The surface of the bacterial antitoxin HipB covered by this antibody Fv comprises the N-terminus, the helix that follows it, and a charged C-terminal stretch.

HipB sequence: MLITSPKQLGIYLRDVRRNQRRNQTKVGDIVGLKQTTVSKLERDPTSSSIESLMRLLSSLDLELHIQDKAVSREQAKLRDPDDW

Starting Fv: VH: QVQLLESGGKLVKPGGSLRLSCAASGFTFSNRDMIWIRQAPGKGLEWISYINPSGSIAIYADSLMGRFTISRDNAKNSLYLQMNSLRTEDTAVYYCARYKYFLLPDGSVVQSVAHWGQGTLVTVSS VL: DIVMTQSPLSLPVTPGEPASISCRSSQSLLTSDGKNFLEWYLQKPGQSPQLLIYLVSNRYSGVPDRFSGSGSGTDFTLKISRVEAEDAGVYYCMQSLGVALTFGGGTKVEIK

Computed backbone of the complex, before any changes:
Amino acid sequence: MLITSPKQLGIYLRDVRRNQRRNQTKVGDIVGLKQTTVSKLERDPTSSSIESLMRLLSSLDLELHIQDKAVSREQAKLRDPDDW
Amino acid sequence: QVQLLESGGKLVKPGGSLRLSCAASGFTFSNRDMIWIRQAPGKGLEWISYINPSGSIAIYADSLMGRFTISRDNAKNSLYLQMNSLRTEDTAVYYCARYKYFLLPDGSVVQSVAHWGQGTLVTVSS
Amino acid sequence: DIVMTQSPLSLPVTPGEPASISCRSSQSLLTSDGKNFLEWYLQKPGQSPQLLIYLVSNRYSGVPDRFSGSGSGTDFTLKISRVEAEDAGVYYCMQSLGVALTFGGGTKVEIK
Repeated sequence: MLITSPKQLGIYLRDVRRNQRRNQTKVGDIVGLKQTTVSKLERDPTSSSIESLMRLLSSLDLELHIQDKAVSREQAKLRDPDDW
Repeated sequence: QVQLLESGGKLVKPGGSLRLSCAASGFTFSNRDMIWIRQAPGKGLEWISYINPSGSIAIYADSLMGRFTISRDNAKNSLYLQMNSLRTEDTAVYYCARYKYFLLPDGSVVQSVAHWGQGTLVTVSS
Repeated sequence: DIVMTQSPLSLPVTPGEPASISCRSSQSLLTSDGKNFLEWYLQKPGQSPQLLIYLVSNRYSGVPDRFSGSGSGTDFTLKISRVEAEDAGVYYCMQSLGVALTFGGGTKVEIK
């Protein structure tokens, strides 16, 4: 899934949590987040702290990878040149 | 050339099970998110399911009530939909689909569903 | 779920005349980077759906410039400036904010 905005990130995190069949309270409790904080992150994390986001990612067994856009695009073009 | 070819659609009785396949070619299948979309006869399009490249994350429409399972075999370039406890409401053409990337003038990248298979018809009837 | 509502349901059009299709979403499709995740699809009789327009107004490769899209937030419009016989089919709007895609109910464009 290509995510280009905080709103899309929140929606994706909600979908991952639901795929794991876990409610917001349970996911939050593991990492010290209130249910309301998890709910806000899932709706739109734009005003949420990076710390809260990182805790939610950890609870969902996700991690962030940061890549140079130019390198990522070039590698994708080499693998699937007709897709661009 | 990207190609998606669905198979396995047939007539099945209510309560039965069926597995659909989608053969993929012309791209690196293991790098791509895949989706199933269905269309009941004379009706609109309905998204069913999503699977990420590794197959570790599968997301379903709520209307399926846990009856369908999406899976993939990256060694065989194949996507699957296991359908259980079939109902007459599941009668539809089932499409396998894939995203395409688009580079925007501002340098950002977005994706849209630009690659669709021809579909396979599943009929659930007594 | 984000509900997508199209109007009209059926649109008979005389060849050479304009057509306009409306789509409304139950939630804003606008993200903080100024993008609206709204797409248009055409399904011609007996065919699979095909992408026409992505991000409101960007025509997919091979789509004629008589097709144009506009709108923002919750209200979007597809226009065909001069309808041709080959434009007959069902048009769908779709939101793509997440992996759970939702389509409008469709607009059947018929050539009189």

All structures and effects described here come from computation, not experiment. Binder residues are marked HC (heavy chain) or LC (light chain) and numbered sequentially along each chain; unmarked residues belong to HipB.

For the design carrying HC Y50L and LC T31Y, predicted association is strongly disfavored relative to the start. Originally, HC Tyr50 grazes Met1 and Tyr12, and LC Thr31 rests on Ser5. The variant cannot be placed reliably, so contacts offer no explanation.

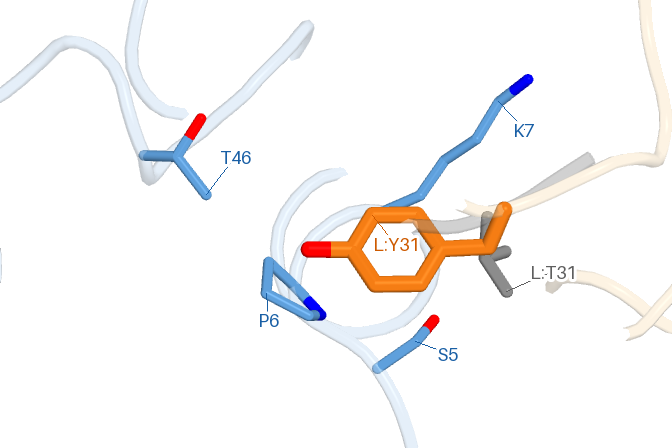
LC T31Y near Ser5, Pro6 and Lys7, with the old side chain gray, the new one orange and HipB residues blue. Only one of the repeated predictions is pictured each time, with dashes for its possible hydrogen bonds; only those that persist from model to model count as bonds in the text.

With HC N31Y and R32H in CDR-H1, predicted affinity improves over the start. HC Tyr31 packs against Arg79, which the asparagine only brushed. HC His32 gives up salt bridges to Asp80 and Asp83 to lie against Arg79 and hydrogen-bond to its backbone, while HC Tyr101 also engages Arg79. Enclosing this arginine may outweigh the lost charge pairs. Both swaps are kept.

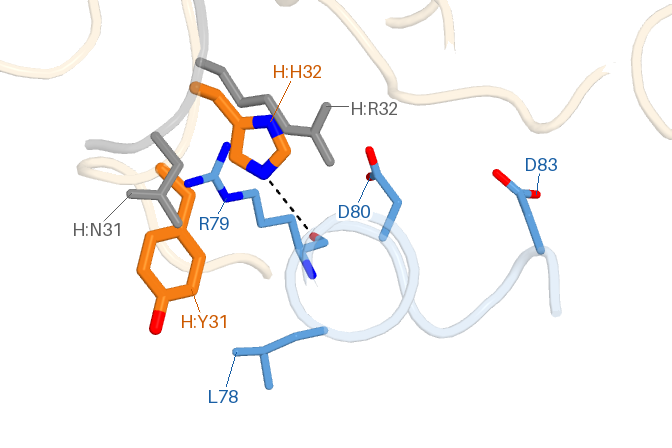
HC R32H and N31Y beside Arg79, Asp80 and Asp83.

HC L103P and G107T, in CDR-H3, are computed to be favorable. HC Pro103 contacts Asp83 and Trp84, whereas the leucine lay against Arg73. HC Thr107 preserves the backbone hydrogen bond to Arg73 and adds packing there. Both residues restrict backbone motion and may steady the loop. Both are carried forward.

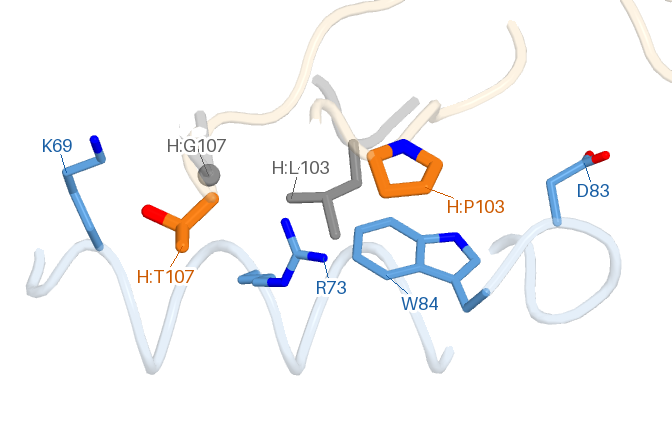
HC L103P and G107T with Arg73, Asp83 and Trp84.

The sequence containing HC I59Y and P103L is predicted to bind far more loosely than the best design so far. HC Tyr59 adds Val16 packing and a Tyr12 hydrogen bond, and HC Leu103 trades Asp83 for Arg73. However, HC Asp33, HC Tyr50 and HC Tyr99 lose interactions with Met1, which may cost more.

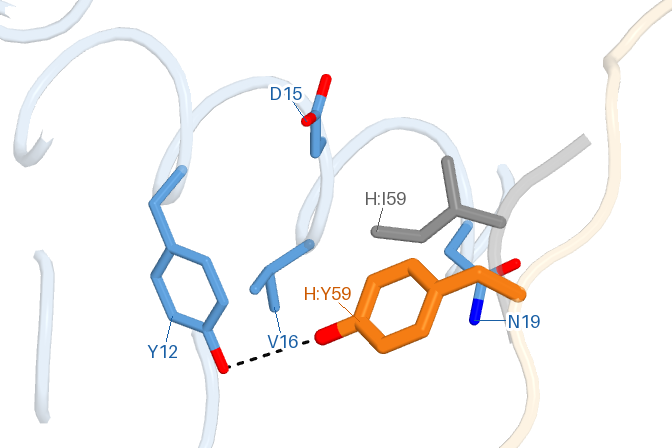
HC I59Y among Tyr12, Asp15, Val16 and Asn19.

For the binder carrying HC Y31F and LC Y60T, modelled association is on par with the best design so far. HC Phe31 still covers Arg79, suggesting that the hydroxyl is dispensable, and LC Thr60 loses only a glancing contact with Asp83. Neither swap is adopted.

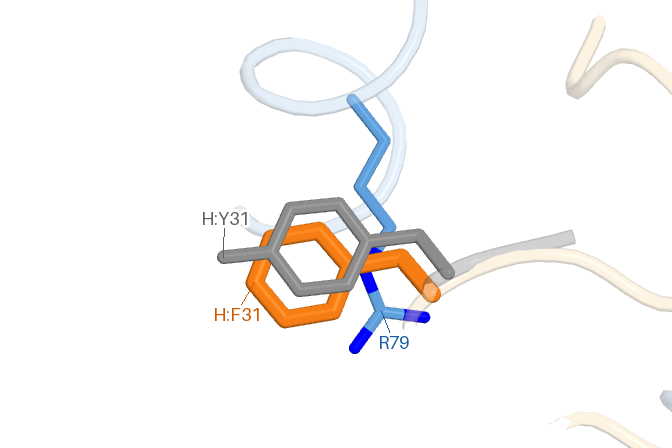
HC Y31F beside Arg79.

With HC P103R and L104F, predicted affinity falls sharply. HC Arg103 retains Trp84 but leaves Asp83, forming no salt bridge despite its charge. HC Phe104 lacks the leucine's backbone hydrogen bond to Arg73, so the loop may have shifted.

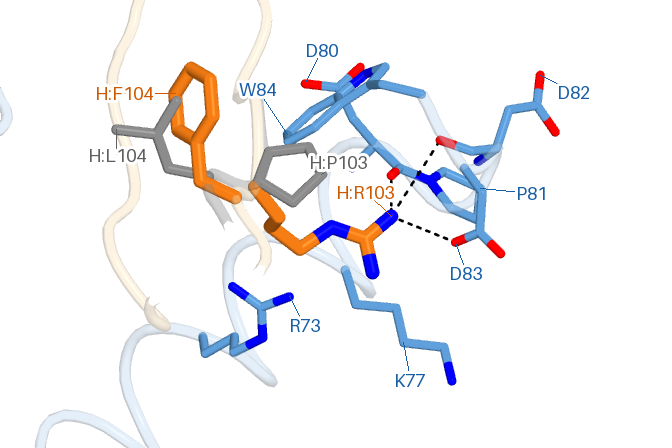
HC P103R and L104F near Arg73, Asp83 and Trp84.

For LC F37I and L97I, the computed effect on binding is unfavorable. LC Ile37 scarcely reaches Gln8, where the aromatic ring packed. LC Ile97 contacts Lys7, Gln8 and Ile11 but lacks the backbone hydrogen bond to Gln8. A poorer hold on that glutamine is a plausible cause.

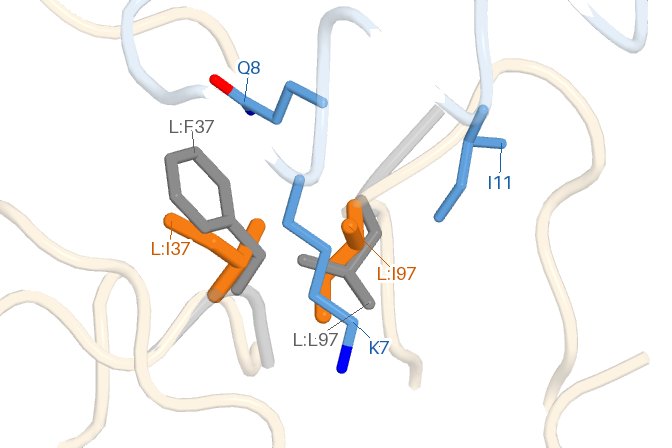
LC L97I and F37I with Lys7, Gln8 and Ile11.

The design containing HC P103L, HC Q111E and LC S32D is expected to bind more loosely. HC Leu103 again exchanges Asp83 for Arg73, HC Glu111 keeps the glutamine's contacts with Met1 and Leu2, and LC Asp32 settles against Pro6. Losing the proline or partly burying a charge could be responsible.

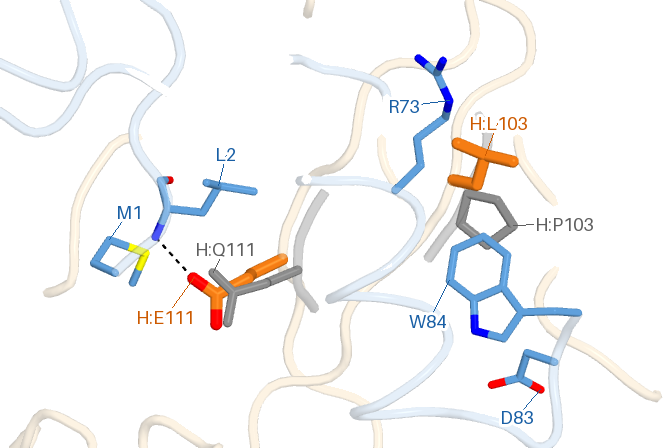
HC Q111E and P103L with Met1, Leu2, Arg73, Asp83 and Trp84.

With HC K100R and LC G98I, predicted association is disfavored relative to the best design so far. HC Arg100 keeps the Asp83 salt bridge and adds bonds to Asp80 and the Asp82 backbone, while LC Ile98 packs against Ile11. These gains may be outweighed by CDR-H3 packing lost at Met1, Leu2 and Asp83.

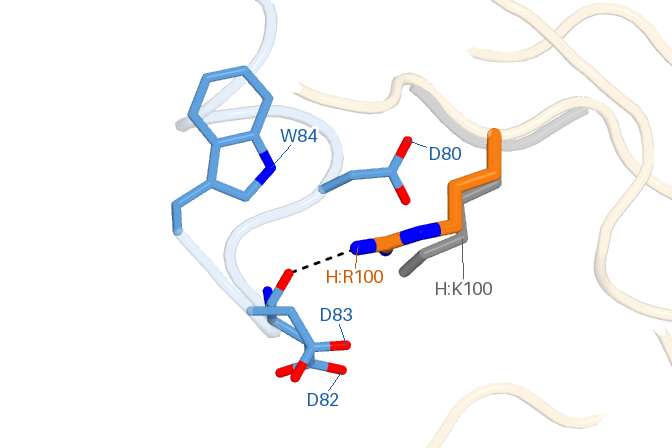
HC K100R among Asp80, Asp82 and Asp83.

HC Y101H with LC G98L greatly diminishes modelled affinity. HC His101 gains a hydrogen bond to Asp80 but lacks the tyrosine's bond to Arg79 and its contact with Leu2. LC Leu98 reaches Ile11. The smaller histidine ring may bridge HipB's two ends less well.

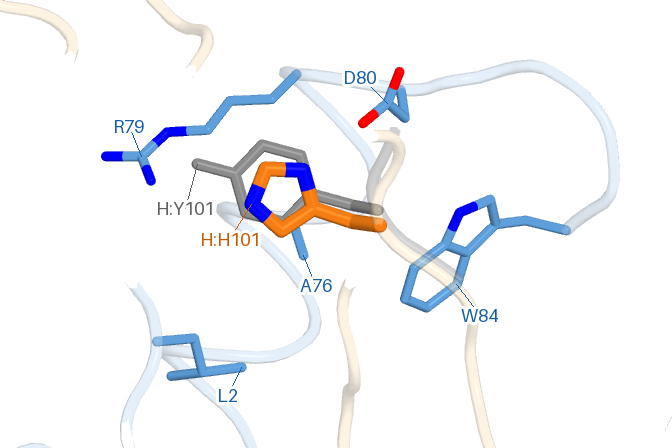
HC Y101H with Leu2, Ala76, Arg79 and Asp80.

The prediction for HC R98E and LC L30Y is strongly unfavorable. HC Arg98 forms a salt bridge with Asp80, and glutamate puts a like charge in its place. Since LC Tyr30 preserves the backbone hydrogen bond to Lys7, repulsion is the likelier cause.

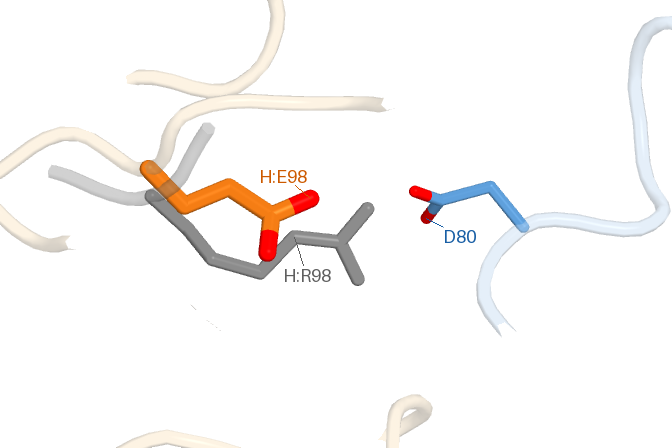
HC R98E beside Asp80.

The sequence containing HC I57V and Q111E is predicted to bind less tightly. HC Val57 loses marginal contacts with Val16 and Leu62. HC Glu111 still bonds to the Leu2 backbone but no longer packs against Met1 or Leu2, and heavy-chain tyrosines lose contact there too. This nonpolar patch may tolerate a carboxylate poorly.

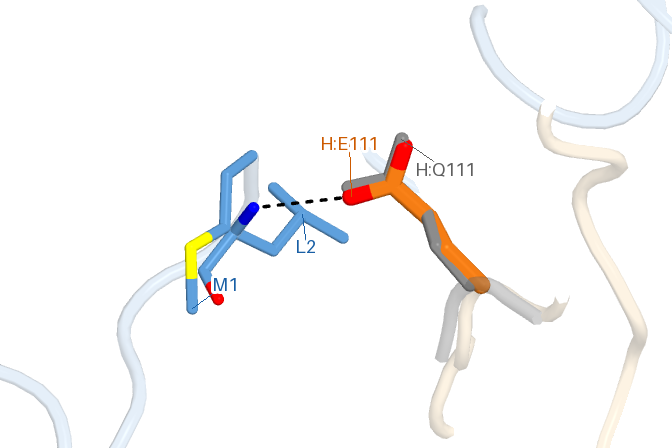
HC Q111E beside Met1 and Leu2.

For the design carrying HC H32R, HC P103L and LC D33F, computed association is disfavored. HC Arg32 leaves Arg79 and regains salt bridges to Asp80 and Asp83, but HC Arg98 loses its own to Asp80, perhaps through competition. HC Leu103 releases Asp83 and Trp84. New packing of LC Phe33 along Thr4, Ser5 and Pro6 apparently cannot compensate.

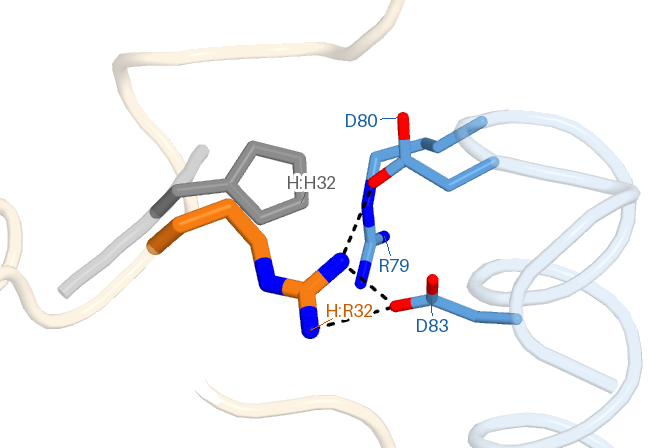
HC H32R with Arg79, Asp80 and Asp83.

With HC K100N, LC T31V and LC G98D, predicted affinity improves over the best design so far. HC Asn100 replaces the Asp83 salt bridge with a hydrogen bond, and neighboring CDR-H3 residues gain contacts with Asp83 and Trp84. LC Val31 packs against Lys7 as well as Ser5. LC Asp98 meets Ile11 and forms a salt bridge with Arg14, which may offset its closeness to Asp15. All three swaps are kept, although their contributions cannot be separated.

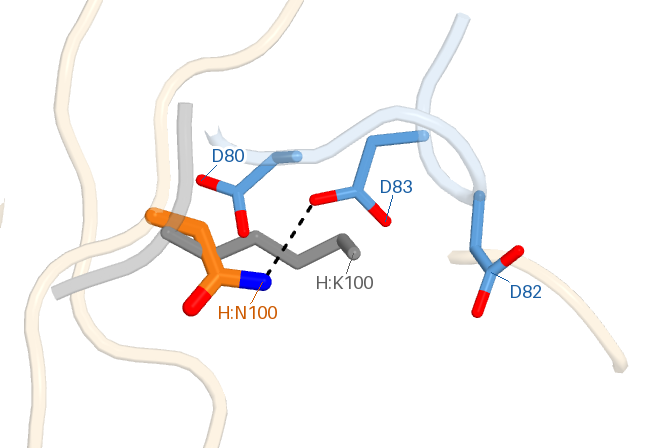
HC K100N among Asp80, Asp82 and Asp83.

HC D33E, T107V and S108V are together computed to be highly unfavorable. The longer HC Glu33 loses the aspartate's packing and hydrogen bond at Met1, and HC Tyr50 and HC Tyr99 also disengage from it. HC Val107 touches Arg73 without the backbone bond, and HC Val108 only skims it. Disruption around Met1 probably contributes.

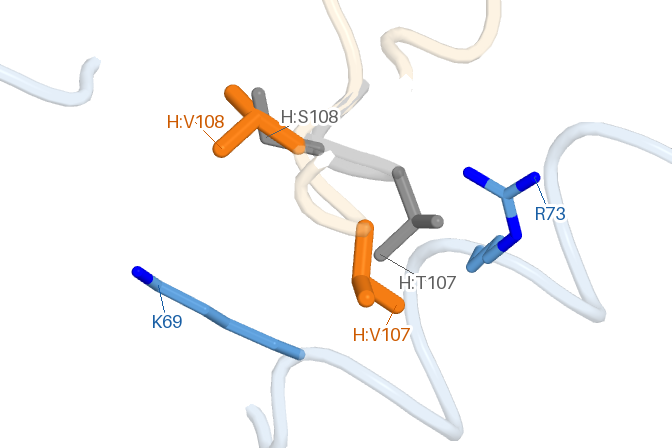
HC T107V and S108V near Lys69 and Arg73.

The design containing HC Y101M and LC D98N is expected to bind much more loosely. HC Met101 keeps its backbone bonds but neither packs against nor bonds to Arg79. Neutral LC Asn98 stays on Ile11 without the Arg14 salt bridge. Either loss could explain the decline.

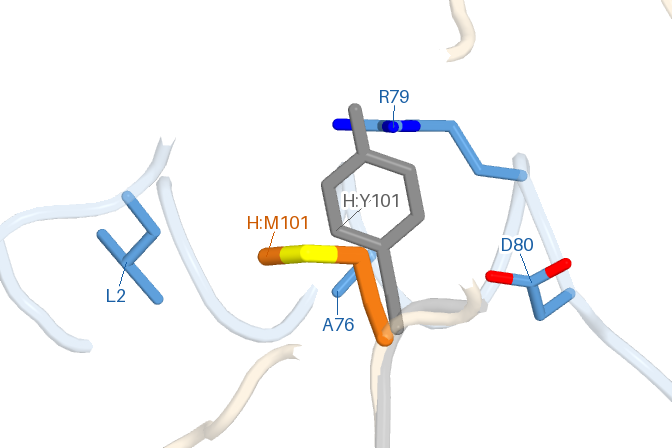
HC Y101M with Leu2, Ala76, Arg79 and Asp80.

For the binder carrying HC Y50R, R98Y and F102L, predicted association is strongly disfavored. HC Arg50 hardly reaches Met1, where the tyrosine packed, and HC Tyr98 cannot form the Asp80 salt bridge. HC Leu102 still contacts Asp83, making the other two swaps the likelier causes.

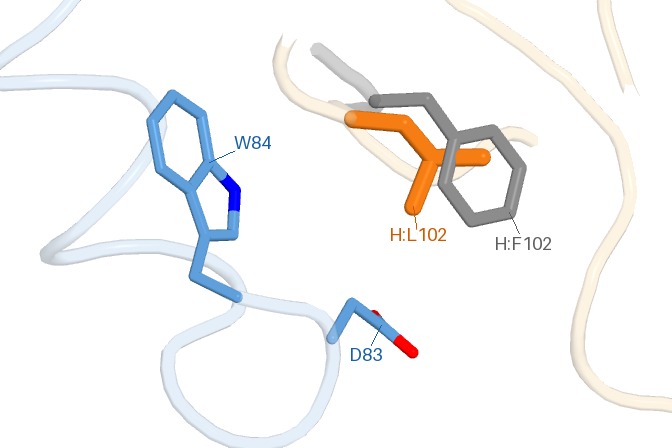
HC F102L beside Asp83 and Trp84.

The best design overall combines HC N31Y, R32H, K100N, L103P and G107T with LC T31V and G98D. Its interface is modelled with confidence, and it is predicted to bind far better than the start.

Final Fv: VH: QVQLLESGGKLVKPGGSLRLSCAASGFTFSYHDMIWIRQAPGKGLEWISYINPSGSIAIYADSLMGRFTISRDNAKNSLYLQMNSLRTEDTAVYYCARYNYFPLPDTSVVQSVAHWGQGTLVTVSS VL: DIVMTQSPLSLPVTPGEPASISCRSSQSLLVSDGKNFLEWYLQKPGQSPQLLIYLVSNRYSGVPDRFSGSGSGTDFTLKISRVEAEDAGVYYCMQSLDVALTFGGGTKVEIK

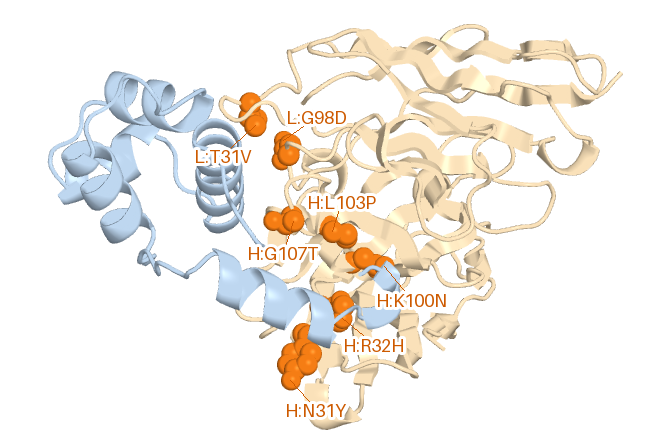
The final complex, with HipB pale blue, the binder pale orange and side chains that differ from the start as orange spheres.

The predictions favor a binder that holds both ends of HipB, although each preference is inferred from swaps made in combination. At Met1 and Leu2, they favor the short acid HC Asp33, the aromatics HC Tyr50 and HC Tyr99, and neutral HC Gln111. Arg79 is best surrounded by rings: HC Tyr101, HC His32, and tyrosine or phenylalanine at HC 31. Asp80 calls for positive HC Arg98, whereas neutral HC Asn100 suffices at Asp83, with HC Pro103 against Trp84 and HC Thr107 against Arg73. Along the N-terminal helix, the models prefer nonpolar LC Val31, LC Phe37 and LC Leu97, plus acidic LC Asp98 facing Arg14. They argue against acids at HC 98 or HC 111, against replacing HC Tyr101 or HC Pro103, and against larger side chains that gain local contacts while loosening the hold on Met1 and Leu2.